# Designing a minibinder for a PIN family protein

The target is a putative toxin-antitoxin system toxin component of the PIN family, from Candidatus Gottesmanbacteria.

Target sequence: MKIVFNASVLFSAFRSSKGGSRKLLTLLKKKQLQGMISEVILDETLKHADKIPMDRERLKGEIEKYFPKILPAPEKQHVEGYKNRMLDPGDAHLFATCQEAKATYLVSLDKHHVLSLNGKIKGIIILSPKQLLEIMRKYS

Starting binder: SKLLEALEKKHIEHDTQAIVDKQQLDGLIAKGAPEADIAETKSNYEYAAVERDEYKAKVDAYKRAHGIPLN

A model of the two together, with the target as the first chain:
Amino acid sequence: MKIVFNASVLFSAFRSSKGGSRKLLTLLKKKQLQGMISEVILDETLKHADKIPMDRERLKGEIEKYFPKILPAPEKQHVEGYKNRMLDPGDAHLFATCQEAKATYLVSLDKHHVLSLNGKIKGIIILSPKQLLEIMRKYS
Amino acid sequence: SKLLEALEKKHIEHDTQAIVDKQQLDGLIAKGAPEADIAETKSNYEYAAVERDEYKAKVDAYKRAHGIPLN
């Protein structure tokens, strides 16, 4: 199970000591999930560091403990191929990353722009942290 | 048993999609979303549920043929 993490999930996990996103970090540390992020996802997460009680360099170090290999930014041509299928063109990189990494799962908290695309992007299962935890409980 | 692992992976993928689709469908109905969105999500759910059941049957058939418990 290869899972791309949206920045919204990382932000939630590091802002709060509780909740579904934080539980996913525990499963990553236990190697019960194969979680993936790109350089673009990392940068998006770090842009919100002022709202997390942790400086940017420390936050980057913490993220790298859970994602020891950061994927490169996806190819520009793959990103462009998704832009017209997005409600927010700034989300196209998530789907290009899934394609390049051969990840069939994308986890997000963005109900309006990302979760709403469920069933519209063939080959990618888009789900919330709560839904992912539900699947993990059922099949673990 | 690489075949069993591949069948189980497909079963889980389709069940996951069915669960996500069902929850989305219930949410769209509850908020009175456009009929076209409800119909599309219902179709996606029904397709995923059929595929889930078909792969479950394939997993069970493989397990029976090889003396593996169905639990």

All structures and outcomes here are model predictions, untested by experiment.

## Salt bridges and hydrogen bonds

Problem: Asp15, in the binder's first helix, forms a salt bridge with target Lys138 and both hydrogen-bonds to and packs against Tyr139. With asparagine in place of Asp15, should we expect improvement?

Solution: No, expect a steep decline. No reliable binding pose emerges. Asparagine has a similar shape but lacks the charge that probably anchors this position.

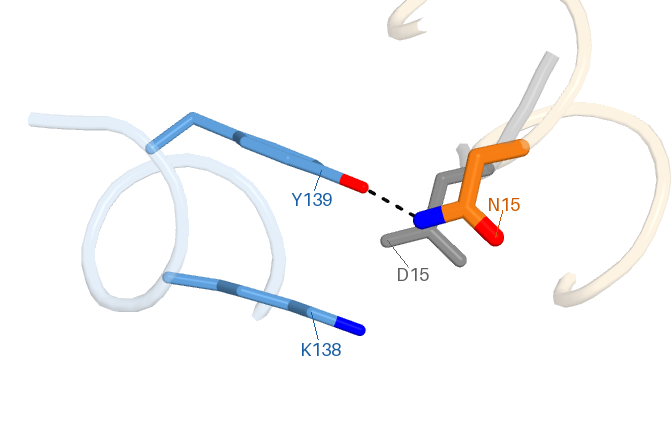
Asparagine in place of Asp15 near target Lys138 and Tyr139, with the old side chain gray, the new orange and the target blue. Each close-up shows one of several predicted models, with close polar atoms joined by dashes; the description keeps to bonds found in a majority of the models.

Problem: Binder Gln23, further along that helix, hydrogen-bonds to target Gln131 and Glu134. Could leucine in place of Gln23 tighten the hold?

Solution: No, the predicted hold is looser. The pose becomes uncertain, perhaps because leucine can make neither hydrogen bond.

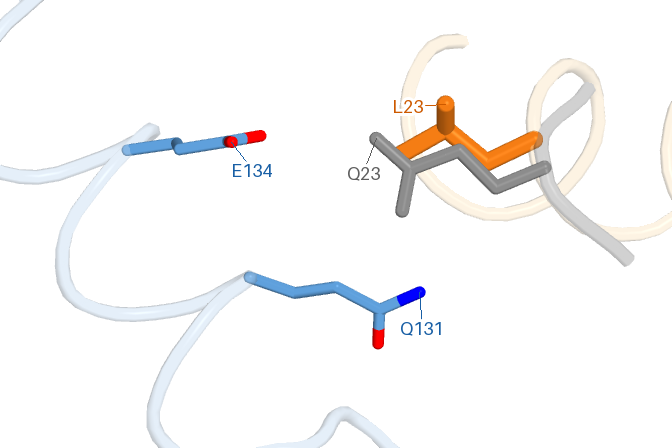
Leucine in place of Gln23, near target Gln131 and Glu134.

Problem: Glu40, in the binder's second helix, forms a salt bridge with target Lys120. Which way does binding move with aspartate in place of Glu40?

Solution: Sharply downward, the model predicts, with no dependable pose. The charge is unchanged, so the shorter reach may matter.

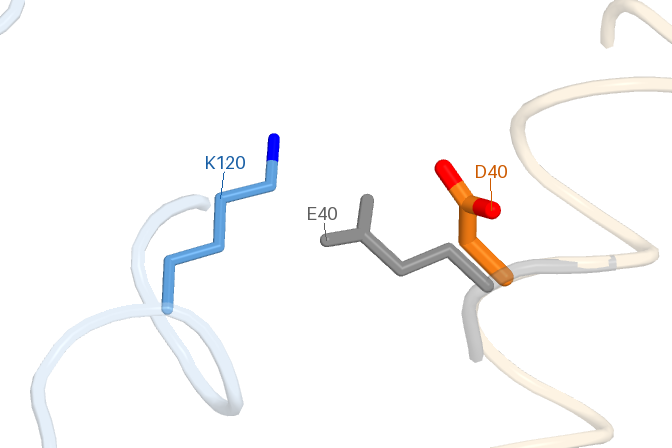
Aspartate in place of Glu40, near target Lys120.

## The contact face of the first helix

Problem: Binder Thr16 rests against target Tyr105 and Ile135. Should we expect a gain from asparagine in place of Thr16?

Solution: No, expect a large decline. The binder cannot be placed with confidence. A polar amide probably suits this hydrophobic patch less than threonine's methyl group does.

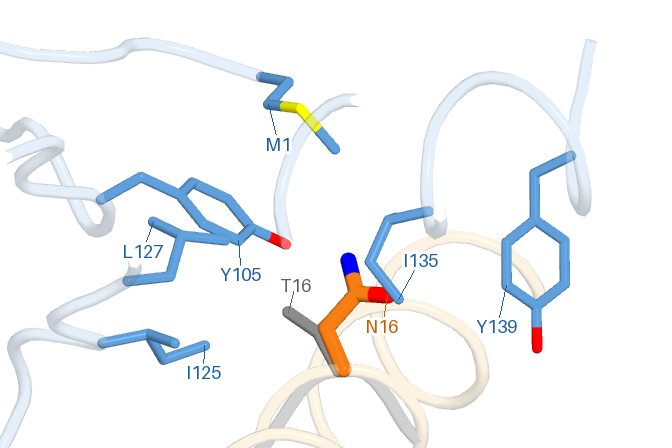
Asparagine in place of Thr16, laid onto the earlier pose near target Tyr105, Leu127 and Ile135.

Problem: Could leucine in place of binder Asp15, the partner of target Lys138 and Tyr139, give a tighter hold?

Solution: No, the modelled hold is much looser and the pose unresolved. Leucine might pack against tyrosine, but offers neither charge nor hydrogen bonding.

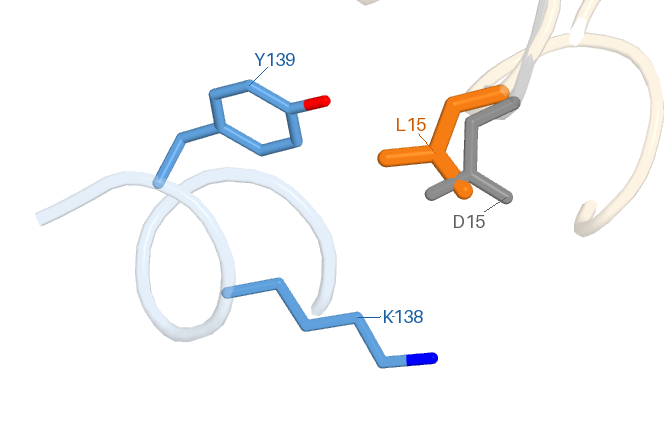
Leucine in place of Asp15, near target Lys138 and Tyr139.

Problem: Binder Val20 lies against target Gln131. Indicate the direction of any change with asparagine in place of Val20.

Solution: Downward: predicted binding deteriorates greatly, leaving no trustworthy pose. Although its partner is polar, this position seems to need compact, nonpolar packing.

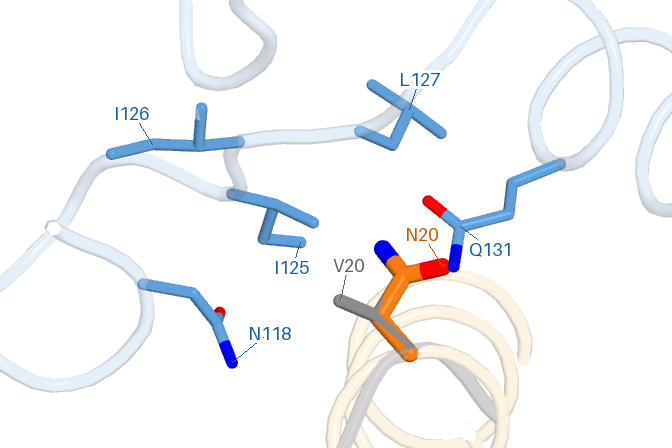
Asparagine in place of Val20, laid onto the earlier pose near target Leu127 and Gln131.

Problem: Binder Ile12 packs against target Tyr139. If we put serine in place of Ile12, should the binder improve?

Solution: No, expect a large decline. The pose is again uncertain, and small, polar serine probably covers the aromatic ring poorly. The starting design remains the current lead.

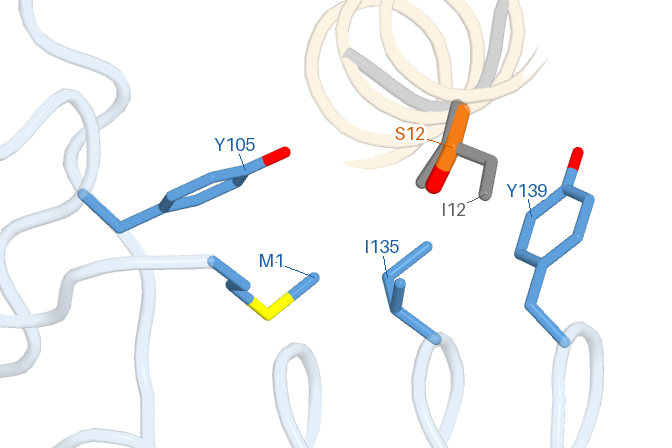
Serine in place of Ile12, laid onto the earlier pose near target Tyr105, Ile135 and Tyr139.

## The polar rim

Problem: Lys31, late in the binder's first helix, has no lasting contact with the target. Could glutamate in place of Lys31 tighten the hold?

Solution: Yes, a tighter hold is predicted, and this design becomes the current lead. Glu31 makes no lasting contact either, and binder Glu40 loses its salt bridge to target Lys120, so the contacts do not explain the gain. Added negative charge may suit this lysine-rich target.

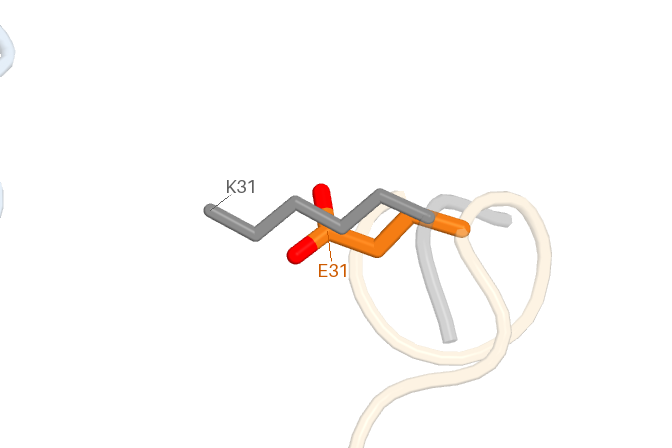
Glutamate in place of Lys31, with no target residue close enough to draw.

Problem: Binder Gln23 still hydrogen-bonds to target Gln131 and Glu134. Which way does binding move with arginine in place of Gln23?

Solution: Downward in the prediction. Arginine only grazes Gln131, although binder Val20 gains contact with target Asn118 and the Glu40 salt bridge returns. Glutamine's amide seems better placed to serve both partners.

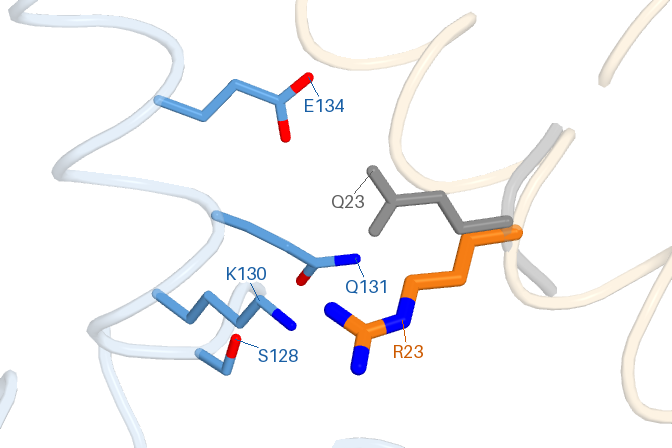
Arginine in place of Gln23, near target Lys130, Gln131 and Glu134.

Problem: In the Glu31 lead, binder Asp15 still engages target Lys138 and Tyr139. Should we expect improvement from leucine in place of Asp15 here?

Solution: No, expect a decline. Leucine finds no stable contact. Binder Ile19 gains packing against target Lys138, but binder His11 leaves target Tyr139 and binder Glu13 loses a hydrogen bond to target Thr104. Removing the polar anchor apparently unsettles its neighbours.

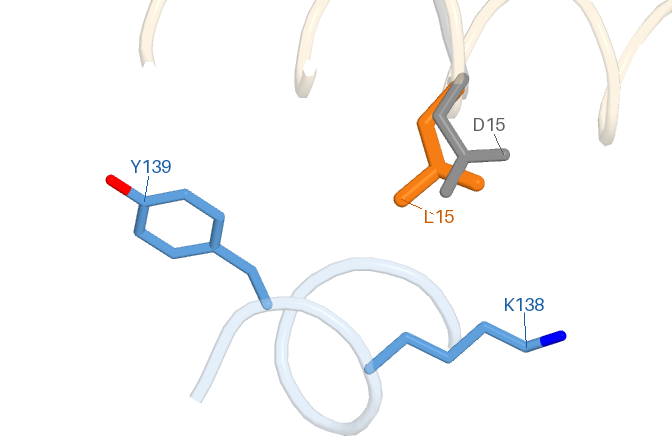
Leucine in place of Asp15, beside target Lys138 and Tyr139.

Problem: Could glutamate in place of binder Asp15 hold target Lys138 and Tyr139 more tightly?

Solution: No, the computed hold is far looser, without a credible pose. Charge alone appears insufficient: the extra methylene may push the carboxylate out of position.

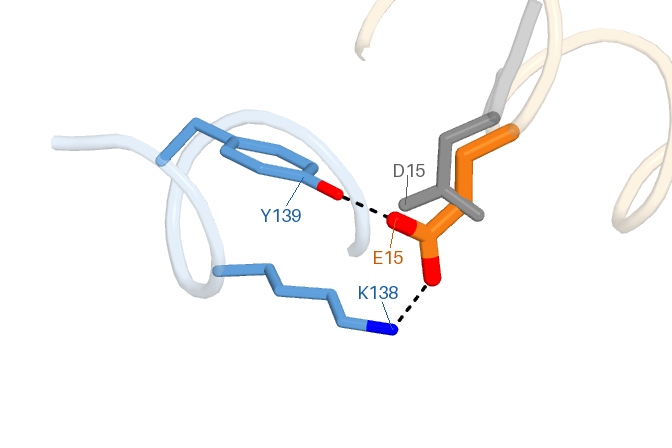
Glutamate in place of Asp15, near target Lys138 and Tyr139.

Problem: Binder Glu40 now only brushes target Lys120. Indicate the direction of any change with aspartate in place of Glu40.

Solution: Steeply downward in the model, with no reliable pose. So faint a contact hardly explains this. Aspartate's weaker preference for helices may contribute.

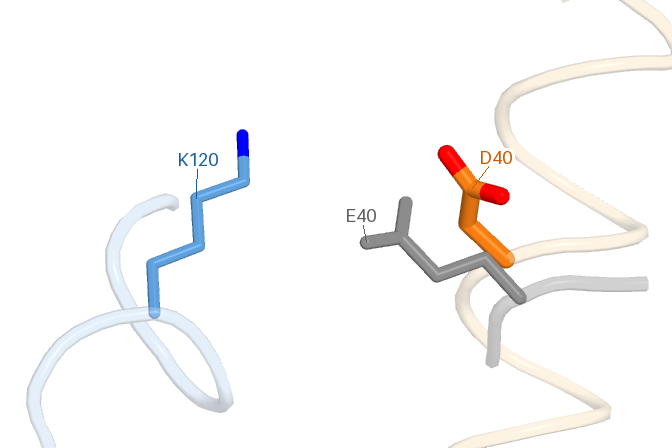
Aspartate in place of Glu40, beside target Lys120.

## From the target's Asn118 loop to Tyr139

Problem: Asp21, in the binder's first helix, hydrogen-bonds to target Asn118. With leucine in place of Asp21, should we expect improvement?

Solution: Yes, a large improvement is expected, and this design becomes the current lead, keeping Glu31. Leucine only lightly touches target Asn118 and Gly119. Binder Val20 gains packing against target Leu127 and Gln131, and binder Asn44 hydrogen-bonds to the Gly119 backbone, while binder His11 leaves target Tyr139. Leucine may stabilize the helix and seat it better.

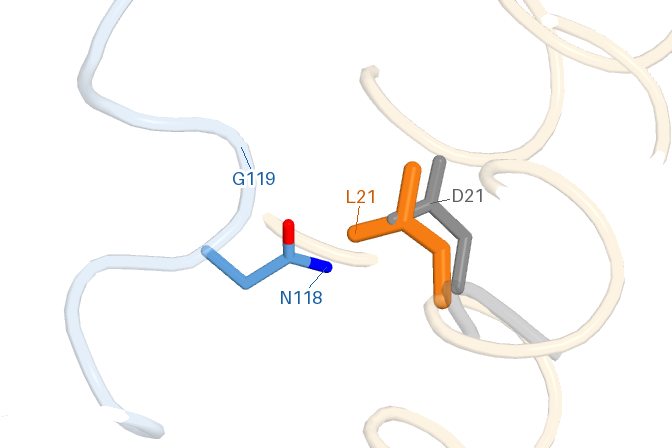
Leucine in place of Asp21, near target Asn118 and Gly119.

Problem: Binder Asp15 retains its contacts with target Lys138 and Tyr139. Could asparagine in place of Asp15 tighten this lead's hold?

Solution: No, a much looser hold is predicted. The hydrogen bond to Tyr139 survives, but the salt bridge and packing go. Binder Ile19 gains contact with Lys138, and binder Glu13 leaves target Tyr105. The missing charge is again the likely cause.

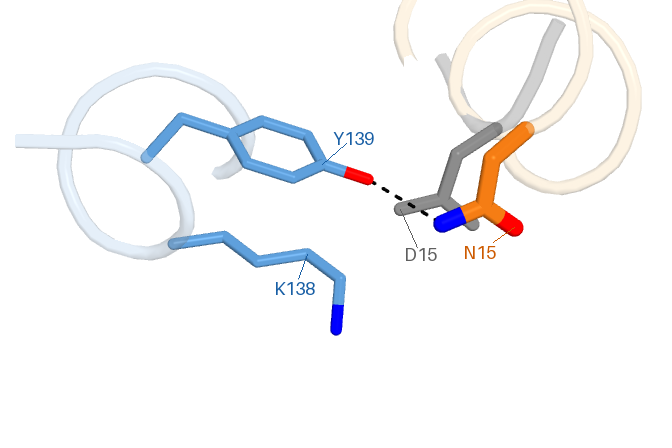
Asparagine in place of Asp15, beside target Lys138 and Tyr139.

Problem: Binder Ile12 rests on target Tyr139. Which way does binding move with glutamate in place of Ile12?

Solution: Downward: predicted binding deteriorates. Glutamate still packs against Tyr139, and binder Glu31 and Glu40 gain salt bridges to target Lys111 and Lys120, respectively, but binder Glu13 leaves target Tyr105. As with serine, polarity seems unwelcome here.

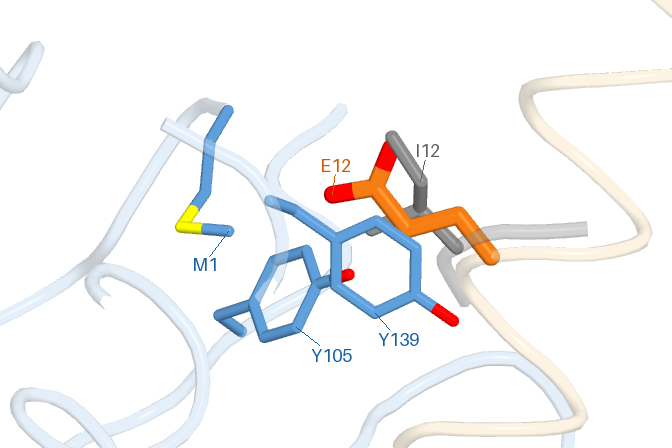
Glutamate in place of Ile12, near target Met1, Tyr105 and Tyr139.

Problem: Binder Val20 now packs against target Leu127 and Gln131. Should we expect a gain from arginine in place of Val20?

Solution: No, expect a decline. The binder adopts a different pose, with arginine packing against and hydrogen-bonding to target His112. The long, charged side chain probably cannot fit valine's site.

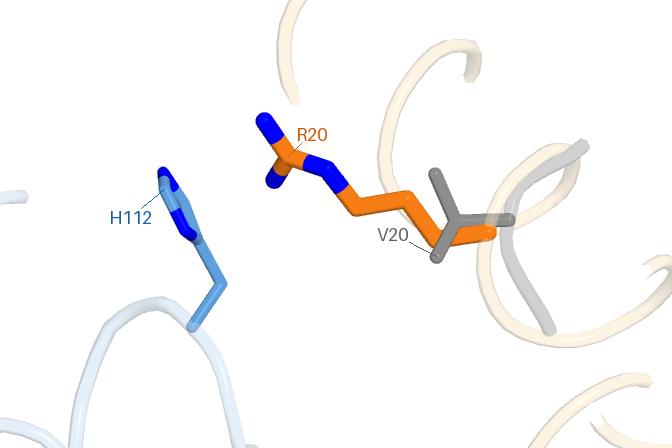
Arginine in place of Val20 near target His112, with the old binder laid onto the new pose.

Problem: Gln24, in the binder's first helix, now just skims target Leu115, Ser116 and Asn118. Could methionine in place of Gln24 tighten the hold?

Solution: Yes, the modelled hold is tighter, and the substitution is kept. Methionine packs against Ser116, and binder Leu21 settles onto target Asn118 and Gly119. Binder Thr16 trades target Ile125 for Leu127, which binder Val20 releases. A flexible, nonpolar side chain seems to fit this surface more closely.

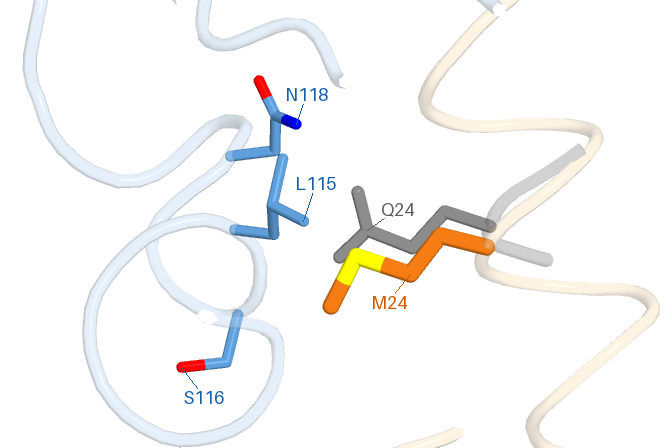
Methionine in place of Gln24, near target Leu115, Ser116 and Asn118.

## What the target wants from a binder

The best design combines Leu21, Met24 and Glu31. It is predicted to bind far better than the start, with a confidently modelled interface.

Final binder: SKLLEALEKKHIEHDTQAIVLKQMLDGLIAEGAPEADIAETKSNYEYAAVERDEYKAKVDAYKRAHGIPLN

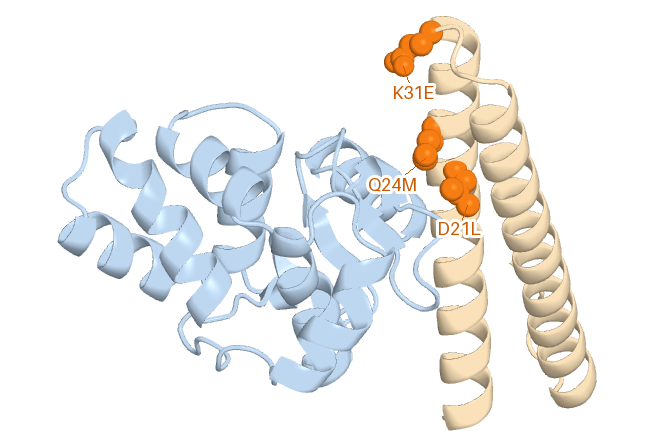
The final complex, with the target pale blue, the binder pale orange and the substituted side chains as orange spheres.

The predictions favor a first helix that combines close packing with well-placed polar groups. Binder Ile12, Thr16 and Val20 supply nonpolar surface against target Tyr139, the Tyr105/Leu127/Ile135 patch and Gln131, respectively. Binder position 15 calls for aspartate facing target Lys138 and Tyr139, and position 23 for glutamine facing target Gln131 and Glu134. Binder Glu13, Gln17 and Ile19 also contact the target, but were never varied.

Near target Ser116, Asn118 and Gly119, the predictions favor hydrophobic side chains: leucine at binder position 21 and methionine at 24. They also prefer glutamate at 31, for unclear reasons, and at 40, which pairs with target Lys120 in the final design.

They argue against making binder positions 12, 16 or 20 more polar, replacing Gln23 with leucine or arginine, shortening Glu40, or changing the charge or length of Asp15.